Researcher: The target is a cell wall assembly protein from Gammaproteobacteria, perhaps one domain of it: MPAELVARVESLLAEHPSLRGQPATDAEIEAAQQTLGIVFAPQYVAFIKHFGGSFGGVDIHAFANGSLIGRCTVTELTLRFRERYGDDVSDHLRTALAISDDGAGNPVLISTEGEIMLYLHDENEVEVLFPSLYDMMDAWVP
The starting binder, 65 residues long, is the first baseline: SKELFQELTKIALKIVSKMEKIAKELKEEEGDEEKAEKLEKFIDMYFKAFQYMNLQLYIFFKKNQ

Computed backbone of the complex, before any changes:
């Protein structure tokens, strides 16, 4: 992770501890990838190994999330996304990781290639928000 | 612009922190667990609404560039 982005997120989470999770372990990540049948984007892995489920521009879910992020793990979010919308979406979205939502039930996903996407479930449409997690962090973290 | 979204996040998080302090005081100093729990639920709702508005505003600017 770029040291400048780490410093900005560290500063934010120090001021707002309810948004800070606990670092993910390699064992947790391996188990989730096996359960979901996908490889996680490297930038997402780097973020959760450092911050766990923390605020990084949006609420980012992992395995041990800040209290304001919520208890739902990234594995649970992704399985729920697949259960609710899997038959409606492309293979590209079916292999994406659901890391957040927009606060109104539209999933925020990260592709294996690292794109940040919003699935607008009422329209069955996808908005590509950022080309990478680090781009989102740079844009939205103070 | 990045400055707008970063500033919106700072403001929202300041508001969240003020409400969290009040909820803590209700629980620990006044012993009013019921009011504290209601405020905690409101904080969650507030932060989700902020996230929704923030994403929608971003999409608006992206589409009108």
């Amino acid at each position: 992770m770029p040291a400048e982005l780490v410093a900005r997120v560290e500063s934010l989470l120090a001021e707002h501890p309810s948004l800070r999770g606990q670092p993910a372990t390699d064992a947790e990540i391996e188990a989730a990838q096996q359960t979901l049948g996908i490889v996680f984007a490297p930038q997402y892995v780097a973020f959760i190994k450092h911050f766990g489920g923390s605020f990084g521009g949006v609420d980012i879910h992992a395995f041990a999330n800040g209290s304001l992020i919520g208890r739902c793990t990234v594995t649970e979010l992704t399985l729920r996304f697949r259960e609710r919308y899997g038959d409606d979406v492309s293979d590209h979205l079916r292999t994406a990781l659901a890391i957040s939502d927009d606060g109104a039930g539209n999933p925020v996903l990260i592709s294996t290639e690292g794109e940040i996407m919003l699935y607008l479930h009422d329209e069955n449409e996808v908005e590509v928000l950022f080309p990478s997690l680090y781009d989102m962090m740079d844009a939205w973290v103070p | 612009s990045k400055e707008l979204f970063q500033e919106l996040t700072k403001i929202a998080l300041k508001i969240v922190s003020k409400m969290e302090k009040i909820a803590k005081e209700l629980k620990e100093e006044e012993g009013d667990e019921e009011k504290a729990e209601k405020l905690e639920k409101f904080i969650d709702m507030y932060f989700k609404a902020f996230q929704y508005m923030n994403l929608q505003l971003y999409i608006f600017f992206k589409k009108n560039q």
Nobody has measured any binding here; structures and outcomes alike are computed.

Researcher: Round 1 makes three replacements: p.Thr9Trp in the binder's first helix, and p.Gln51Phe and p.Ile59Lys in its second. What happens?

Modeller: Together they are predicted to leave binding about unchanged, so the baseline stays. Thr9 touches the target's Phe55 and Pro142 and hydrogen-bonds to the backbone of Trp140; Trp9 keeps the touching but bonds to the backbone of Gly57 instead. Phe51 gives up Gln51's hydrogen bonds to the backbones of Asp59 and Asp101 for contact with Asp102 and Val108. Lys59 swaps greasy contact for a salt bridge with Glu127. Gains and losses may simply cancel.

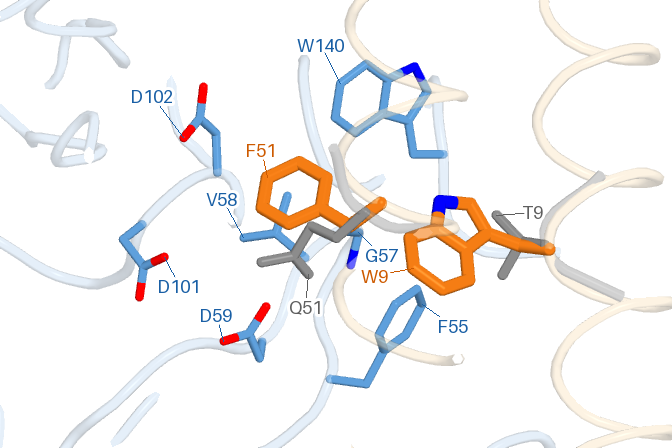
p.Thr9Trp and p.Gln51Phe in orange, the old side chains in gray, and the target's Phe55, Val58, Asp102 and Trp140 among the residues in blue. These views use one predicted model apiece and draw its polar contacts as dashes; the text follows the consensus of the predictions, so the two can differ.

Researcher: Round 2 combines p.Gln6Gly and p.Leu13Met on helix 1 with p.Phe47Leu on helix 2. Does the baseline move?

Modeller: No; this set is predicted to diminish binding. Gln6 hydrogen-bonds to the backbone of the target's Asp138 and lies against Trp140, Val141 and Pro142, whereas Gly6 has no side chain to do either. Met13 keeps Leu13's neighbors, Leu12, His16 and Leu19. Leu47 holds only Leu68, losing Leu19, Phe55 and Asp59. Lost side-chain contact at 6 and 47 is a likely reason, though the shares can't be separated.

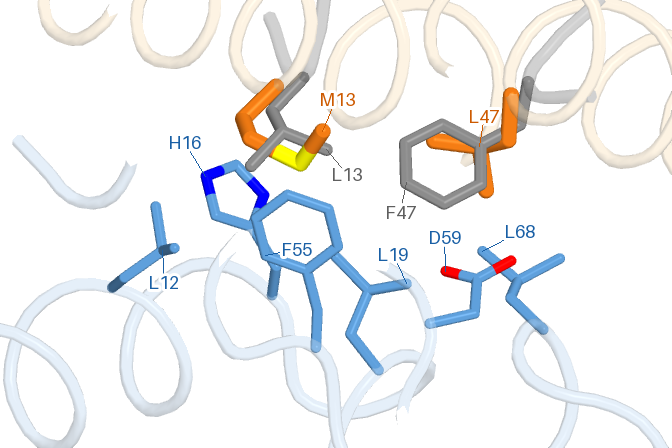
p.Leu13Met and p.Phe47Leu beside the target's Leu12, His16, Leu19, Phe55, Asp59 and Leu68.

Researcher: Round 3 stays on helix 2, with p.Gln51Glu and p.Tyr58His. How does the pair fare?

Modeller: Binding is predicted to stay about level, and the baseline is kept. Glu51 still hydrogen-bonds to the backbone of the target's Asp59, but its negative charge sits near that acidic residue, and the link to Asp101 goes. His58 retains everything Tyr58 has: a hydrogen bond to the backbone of Leu129, and contact with Leu129, Phe130 and Trp140. That continuity may help offset the poorer charge match at 51.

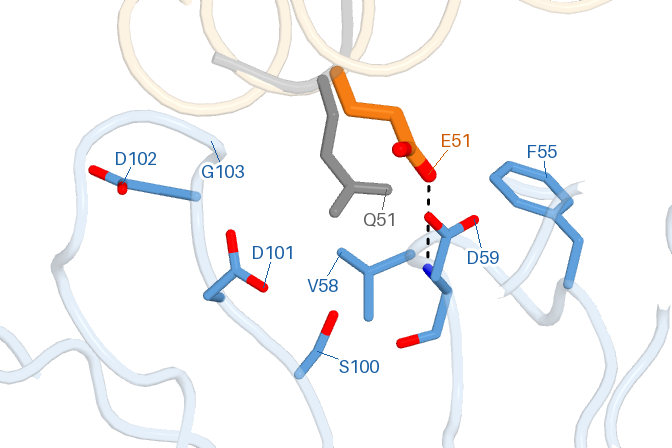
p.Gln51Glu with the target's Val58, Asp59, Ser100, Asp101 and Asp102.

Researcher: Round 4 puts three basic residues on helix 1: p.Phe5Lys, p.Gln6Arg and p.Lys10Arg. Which way does it go?

Modeller: The trio is predicted to diminish binding, so the baseline holds. Phe5 lies against the target's Trp140, and Lys5 still touches it, but without an aromatic ring. Arg6 gains a salt bridge with Asp138, yet it also sits near Arg8, another positive charge, and loses Trp140. Arg10 stays against Pro142 as Lys10 does. Crowding positive charge here may cost more than the new salt bridge returns.

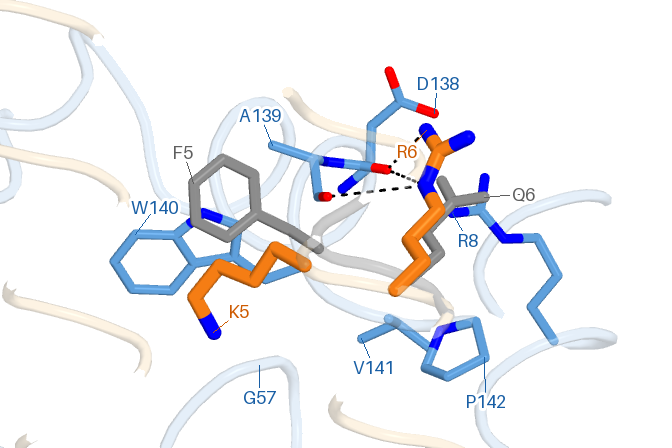
p.Phe5Lys and p.Gln6Arg near the target's Arg8, Asp138, Trp140, Val141 and Pro142.

Researcher: Round 5 has p.Glu20Ile on helix 1, plus p.Tyr52Leu and p.Lys63Arg on helix 2. What is the result?

Modeller: About the same binding is predicted, and the baseline remains. Ile20 loses Glu20's hydrogen bond to the target's Ser18. Leu52 keeps Tyr52's backbone-to-backbone hydrogen bond with Asp102 and its contact with Asp102 and Ala104. Arg63 preserves the salt bridge with Glu127, as expected from its matching charge. With so much retained, a level result is unsurprising.

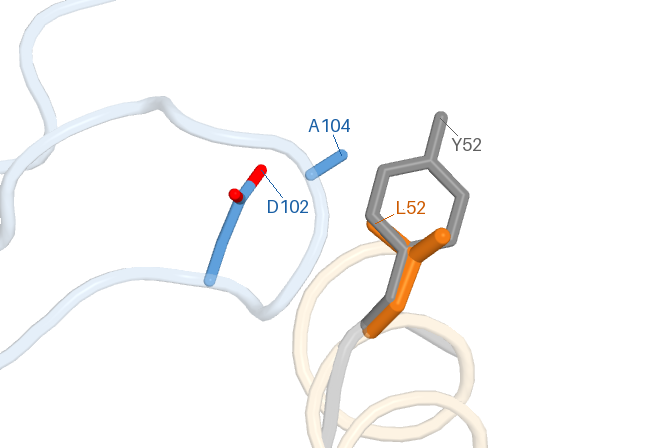
p.Tyr52Leu beside the target's Asp102 and Ala104.

Researcher: Round 6 offers p.Phe47His and p.Lys62Val, both on helix 2. Any change?

Modeller: Little, if any: the pair is predicted to leave binding much as it was, and the baseline carries on. His47 drops Phe47's contact with the target's Phe55 but keeps Leu19, Asp59 and Leu68, and adds a hydrogen bond to Asp59. Val62 can't replace Lys62's hydrogen bond to the backbone of Val128 and finds no lasting partner. The polar gain at 47 may balance that loss.

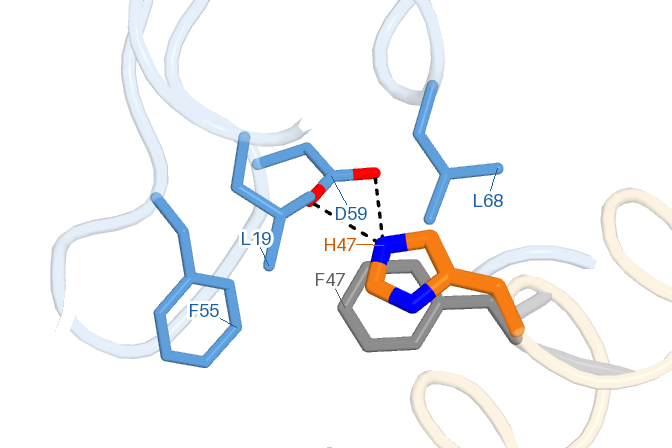
p.Phe47His with the target's Leu19, Phe55, Asp59 and Leu68.

Researcher: Round 7 tests helix 2 again, with p.Asp44Glu, p.Phe47Tyr and p.Lys63Glu. Where does it land?

Modeller: Level with the baseline, which is retained; no real shift in binding is predicted. The longer Glu44 settles against the target's Leu68, which Asp44 only grazes. Tyr47 keeps all of Phe47's contacts and adds a hydrogen bond to Asp59. Glu63, however, trades a salt bridge with Glu127 for a meeting of two negative charges. The gain at 47 may cover that cost.

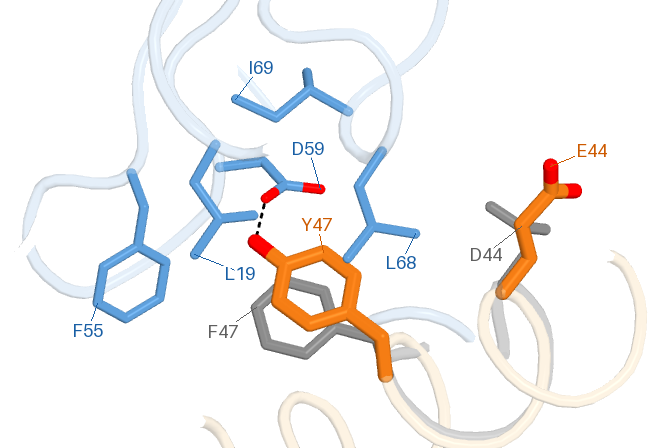
p.Asp44Glu and p.Phe47Tyr near the target's Leu19, Phe55, Asp59 and Leu68.

Researcher: Round 8 changes two helix 1 positions, p.Gln6Tyr and p.Leu13Asn. How does the design respond?

Modeller: This pair is predicted to diminish binding by a large margin, and the baseline stays. Gln6 starts out bonded to the backbone of the target's Asp138, and Leu13 rests among Leu12, His16 and Leu19. For the variant, the model can't settle on a trustworthy placement, so no new contacts can be read. Polar Asn is probably a poor match for Leu13's largely greasy surroundings, but Tyr6 could be equally to blame.

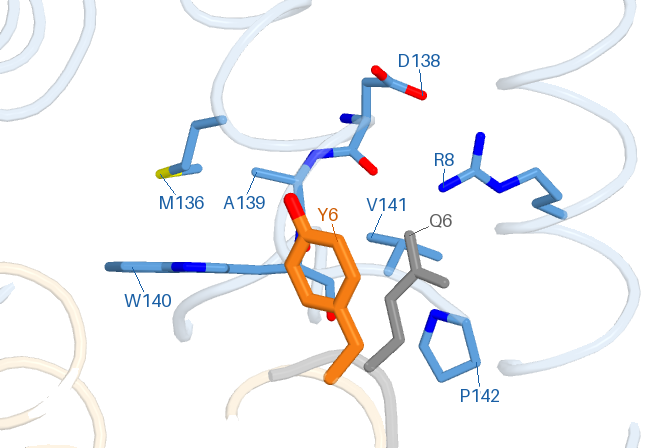
p.Gln6Tyr, laid onto the earlier design's pose, near the target's Arg8, Asp138, Trp140 and Pro142.

Researcher: Round 9 pairs p.Phe5Tyr on helix 1 with p.Leu55Val on helix 2. Does either matter?

Modeller: Not visibly as a pair: binding is predicted to hold about steady, with the baseline unchanged. Tyr5 remains against the target's Trp140, so an aromatic ring is still present there. Val55 keeps Leu55's contact with Asp102 and Trp140 but is too small to hold on to Leu118. That modest trimming seems tolerable in this company.

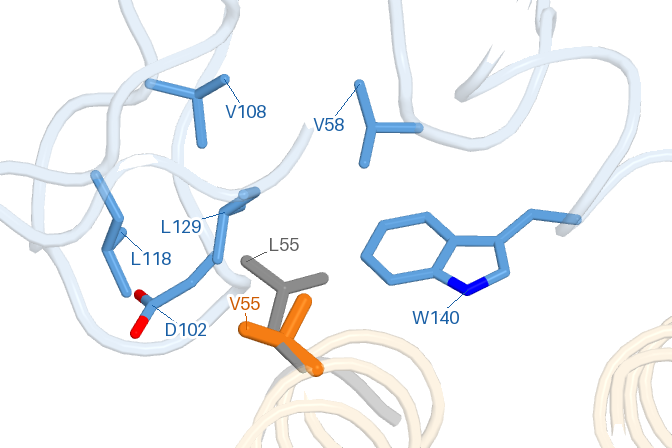
p.Leu55Val among the target's Val58, Asp102, Leu118, Leu129 and Trp140.

Researcher: Round 10 brings p.Gln6Lys on helix 1 and p.Tyr58Pro on helix 2. What comes of them?

Modeller: Binding is again predicted to be about unchanged, and the baseline is not replaced. Lys6 keeps the hydrogen bond to the backbone of the target's Asp138, despite sitting near the positive Arg8. Pro58 loses nearly everything Tyr58 holds, leaving a slight touch on Trp140. Elsewhere Gln51 picks up a hydrogen bond to Ser100. The contacts don't really explain why so large a loss at 58 goes unpunished.

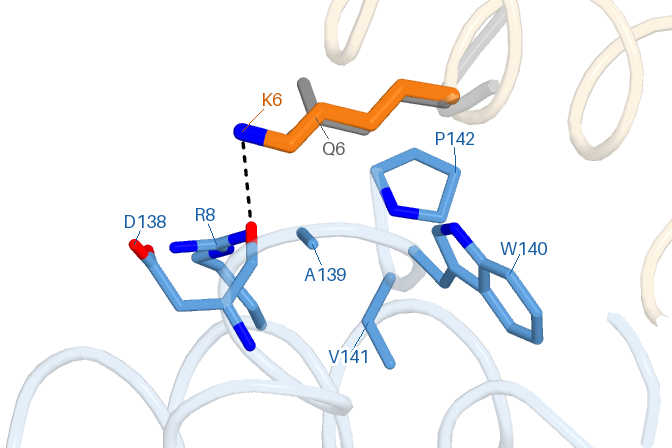
p.Gln6Lys beside the target's Arg8, Asp138, Ala139, Val141 and Pro142.

Researcher: Round 11 applies p.Phe47Met and p.Gln56His, both on helix 2. What now?

Modeller: The pair is predicted to boost binding, and it becomes the new baseline. Met47 only grazes the target's Leu19 and Asp59, a weaker hold than Phe47's. His56 hydrogen-bonds to Asp102, where Gln56 makes only slight contact. Meanwhile the binder's Leu13 gains contact with Phe55 and a hydrogen bond from its backbone to His16, and Ile43 reaches Leu68. The new polar link at 56 may help, but neither replacement is tested alone.

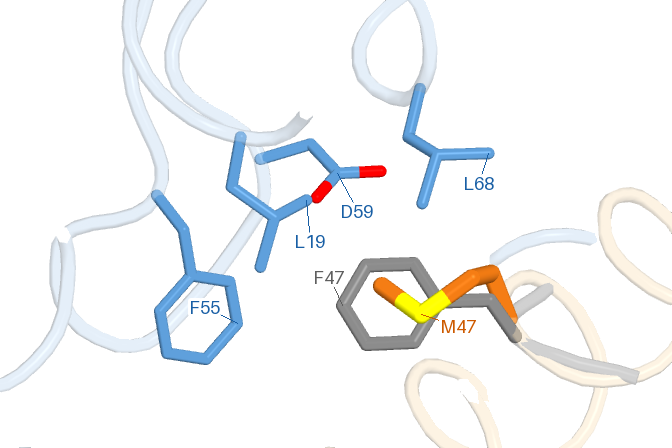
p.Phe47Met with the target's Leu19, Phe55, Asp59 and Leu68.

Researcher: Round 12 builds on that with three helix 2 replacements: p.Tyr52Arg, p.Tyr58Phe and p.Ile59Asn. Is it an advance?

Modeller: Neither advance nor setback; binding is predicted to stay about the same, so the round 11 baseline stands. Arg52 keeps contact with the target's Asp102 but loses Ala104 and the backbone hydrogen bond. Phe58 gives up the hydrogen bond to Leu129's backbone while still covering Leu129, Phe130 and Trp140. Asn59 touches Glu127 and Leu129 as Ile59 does. New salt bridges from the binder's Lys48 to Asp59 and Asp101 may compensate.

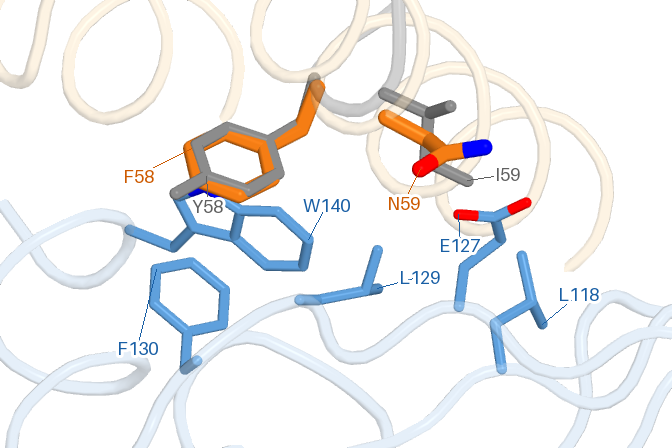
p.Tyr58Phe and p.Ile59Asn near the target's Glu127, Leu129, Phe130 and Trp140.

Researcher: Round 13 tries p.His56Met and p.Lys63Arg on helix 2. What is the verdict?

Modeller: Much the same binding is predicted, and the baseline is kept. Met56 loses the hydrogen bond to the target's Asp102 and only skims Asp102 and Leu118. Arg63 maintains the salt bridge with Glu127. The binder's Lys48 and Lys62 gain salt bridges with Asp101 and Glu127, which may make up for the loss at 56.

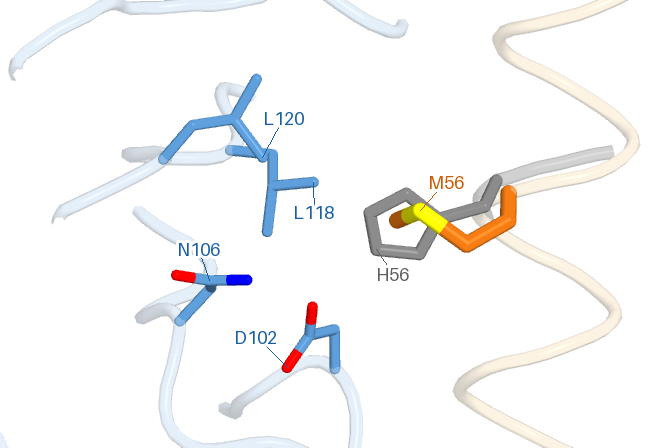
p.His56Met with the target's Asp102, Asn106, Leu118 and Leu120.

Researcher: Round 14 returns to p.Gln6Lys on helix 1, now with p.Tyr58Leu on helix 2. Does the new company change anything?

Modeller: The prediction is once more for nearly unchanged binding, and the baseline persists. Lys6 holds the hydrogen bond to the backbone of the target's Asp138 and stays against Trp140, Val141 and Pro142, though still close to Arg8. Leu58 can't make Tyr58's hydrogen bond, yet it covers Leu129, Phe130 and Trp140. Keeping the greasy contact may be enough.

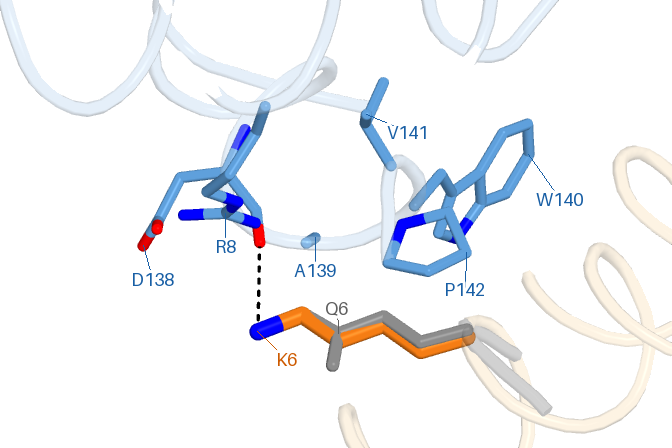
p.Gln6Lys near the target's Arg8, Asp138, Ala139, Trp140 and Pro142.

Researcher: Round 15 has p.Thr9Val on helix 1 and p.Ile59Phe on helix 2. How do they do?

Modeller: They are predicted to make no clear difference to binding, and the baseline stays put. Val9 can't form Thr9's hydrogen bond to the backbone of the target's Trp140, but it still rests on Phe55 and Pro142. Phe59 keeps Ile59's contact with Glu127 and Leu129. The lost hydrogen bond therefore looks dispensable, at least alongside Phe59.

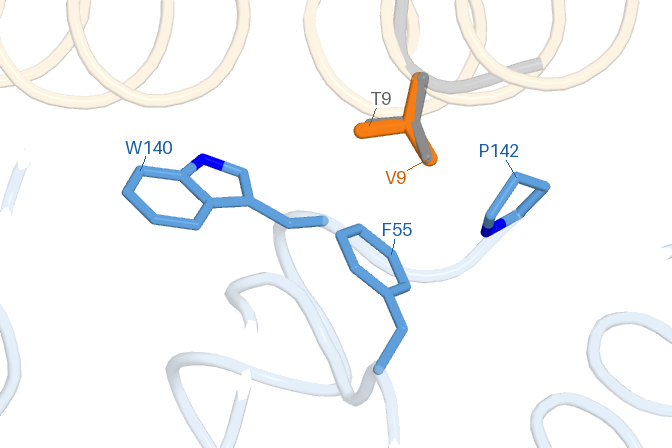
p.Thr9Val beside the target's Phe55, Trp140 and Pro142.

Researcher: Round 16 replaces p.Leu13Ile on helix 1 and p.Asn54Asp on helix 2. What follows?

Modeller: Together they are predicted to diminish binding, so the baseline survives. Ile13 touches the same target residues as Leu13, namely Leu12, His16, Leu19 and Phe55, but its backbone loses the hydrogen bond to His16. Asp54 sits more firmly against Trp140 than Asn54 does, though a charged group may suit that aromatic surface poorly. The contacts alone don't settle which replacement hurts.

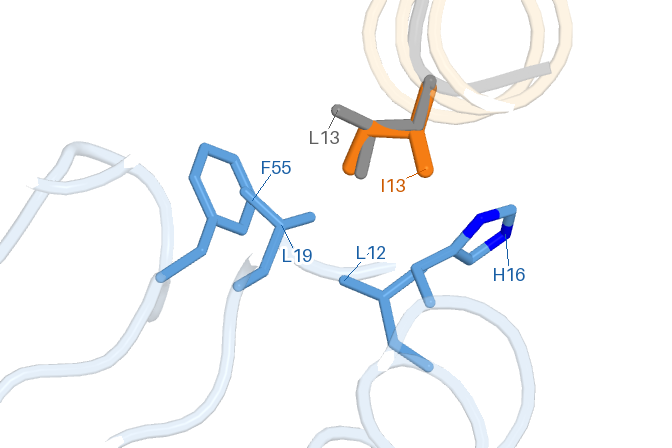
p.Leu13Ile with the target's Leu12, His16, Leu19 and Phe55.

Researcher: Round 17 sets p.Ile43Trp beside p.Leu55Ala, both on helix 2. What is the effect?

Modeller: A large one: the pair is predicted to diminish binding severely, and the baseline is untouched. Leu55 contacts the target's Asp102, Leu118, Leu129 and Trp140; the small Ala55 barely reaches Asp102 and Trp140. Trp43 still meets Leu68, as Ile43 does. The emptied space at 55 is a plausible cause, but the bulky Trp43 can't be cleared.

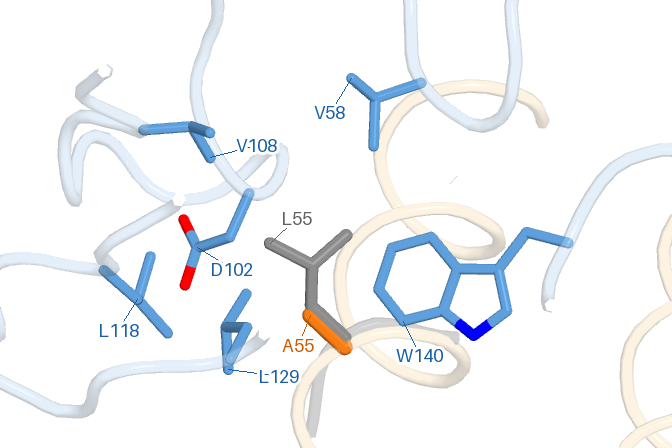
p.Leu55Ala among the target's Asp102, Leu118, Leu129 and Trp140.

Researcher: Round 18 joins p.Thr9Val on helix 1 to p.Asn54Met and p.Leu55Ile on helix 2. Where does that leave us?

Modeller: With a new baseline, since the trio is predicted to boost binding. Val9 again loses the hydrogen bond to the backbone of the target's Trp140 but keeps Phe55 and Pro142. Met54 lies against Trp140, where Asn54 makes only light contact. Ile55 exchanges Leu118 for Val58 and keeps Asp102, Leu129 and Trp140. Extra greasy contact around Trp140 may contribute, but the three are never separated.

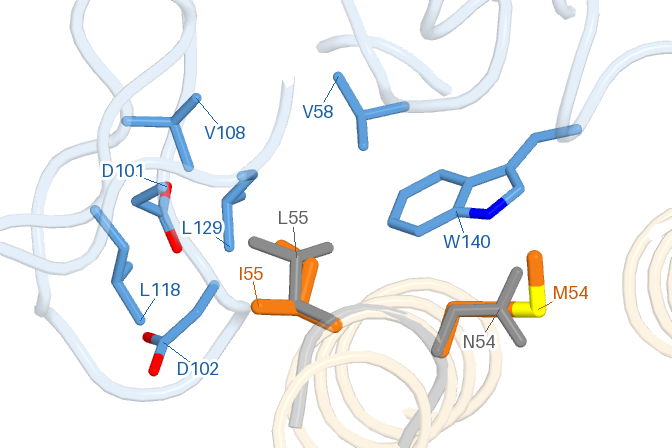
p.Asn54Met and p.Leu55Ile near the target's Val58, Asp102, Leu118, Leu129 and Trp140.

Researcher: Round 19 starts from there, with p.Gln6Asn on helix 1 and p.Ile43Met and p.Lys48Pro on helix 2. And the outcome?

Modeller: The set is predicted to diminish binding, leaving the round 18 baseline in place. The shorter Asn6 loses the hydrogen bond to the backbone of the target's Asp138 and the contact with Trp140 and Val141, keeping only Pro142. Met43 has a looser touch on Leu68 than Ile43. Pro48 stays against Gly103, but proline tends to disturb a helix. Any of these could contribute.

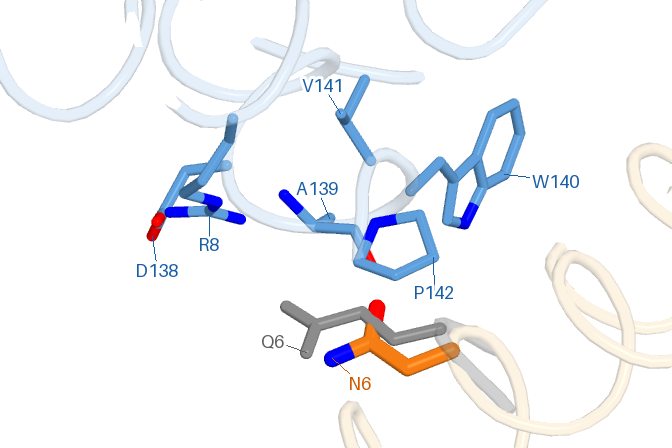
p.Gln6Asn with the target's Arg8, Asp138, Trp140, Val141 and Pro142.

Researcher: Which design is the overall best, then?

Modeller: The round 18 design, predicted to bind better than the start. It carries p.Phe47Met, p.Gln56His, p.Thr9Val, p.Asn54Met and p.Leu55Ile: SKELFQELVKIALKIVSKMEKIAKELKEEEGDEEKAEKLEKFIDMYMKAFQYMMIHLYIFFKKNQ

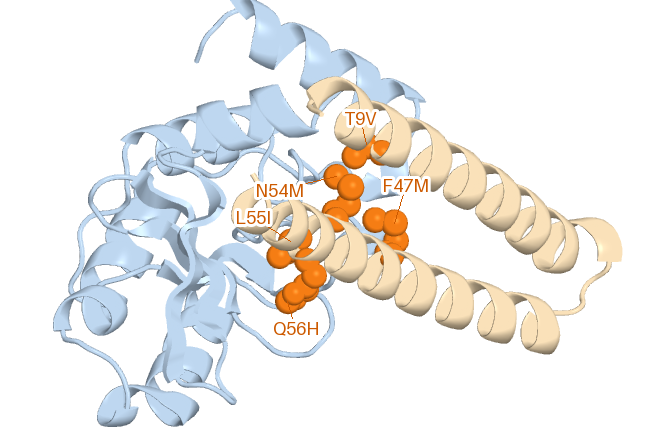
The whole final complex, with the target in pale blue, the binder in pale orange and the side chains that differ from the start as orange spheres.

Researcher: What does this target want from a binder?

Modeller: The predictions favor two helices gripping the surface around the target's Trp140. On helix 1, position 5 favors an aromatic residue against Trp140. Position 6 favors Gln, with Lys tolerated, bonded to the backbone of Asp138; Gly, Asn, Arg and Tyr all appear in weakened sets. Position 13 favors Leu among Leu12, His16, Leu19 and Phe55, since every set replacing it does worse. Position 9 accepts Val, so its hydrogen bond seems optional.

On helix 2, position 55 favors a branched greasy side chain: Ile belongs to the best set, Val is tolerated, and Ala appears in a severe loss. Met at 54 suits Trp140 in that same set, while Asp there accompanies a loss. Ile is the safest choice at 43, facing Leu68. Positions 47 and 56 are more forgiving, though Met and His arrive together with a gain. Positions 51, 52, 58, 59, 62 and 63 tolerate varied replacements, so they offer room for change.

What to avoid, on these predictions, is shrinking 55, losing the reach of 6, putting a polar residue at 13, or adding positive charge at 5 and 6 together near Arg8. Proline at 48 is also a poor bet. Most of these lessons come from combined replacements, so single changes would be the clearest next test.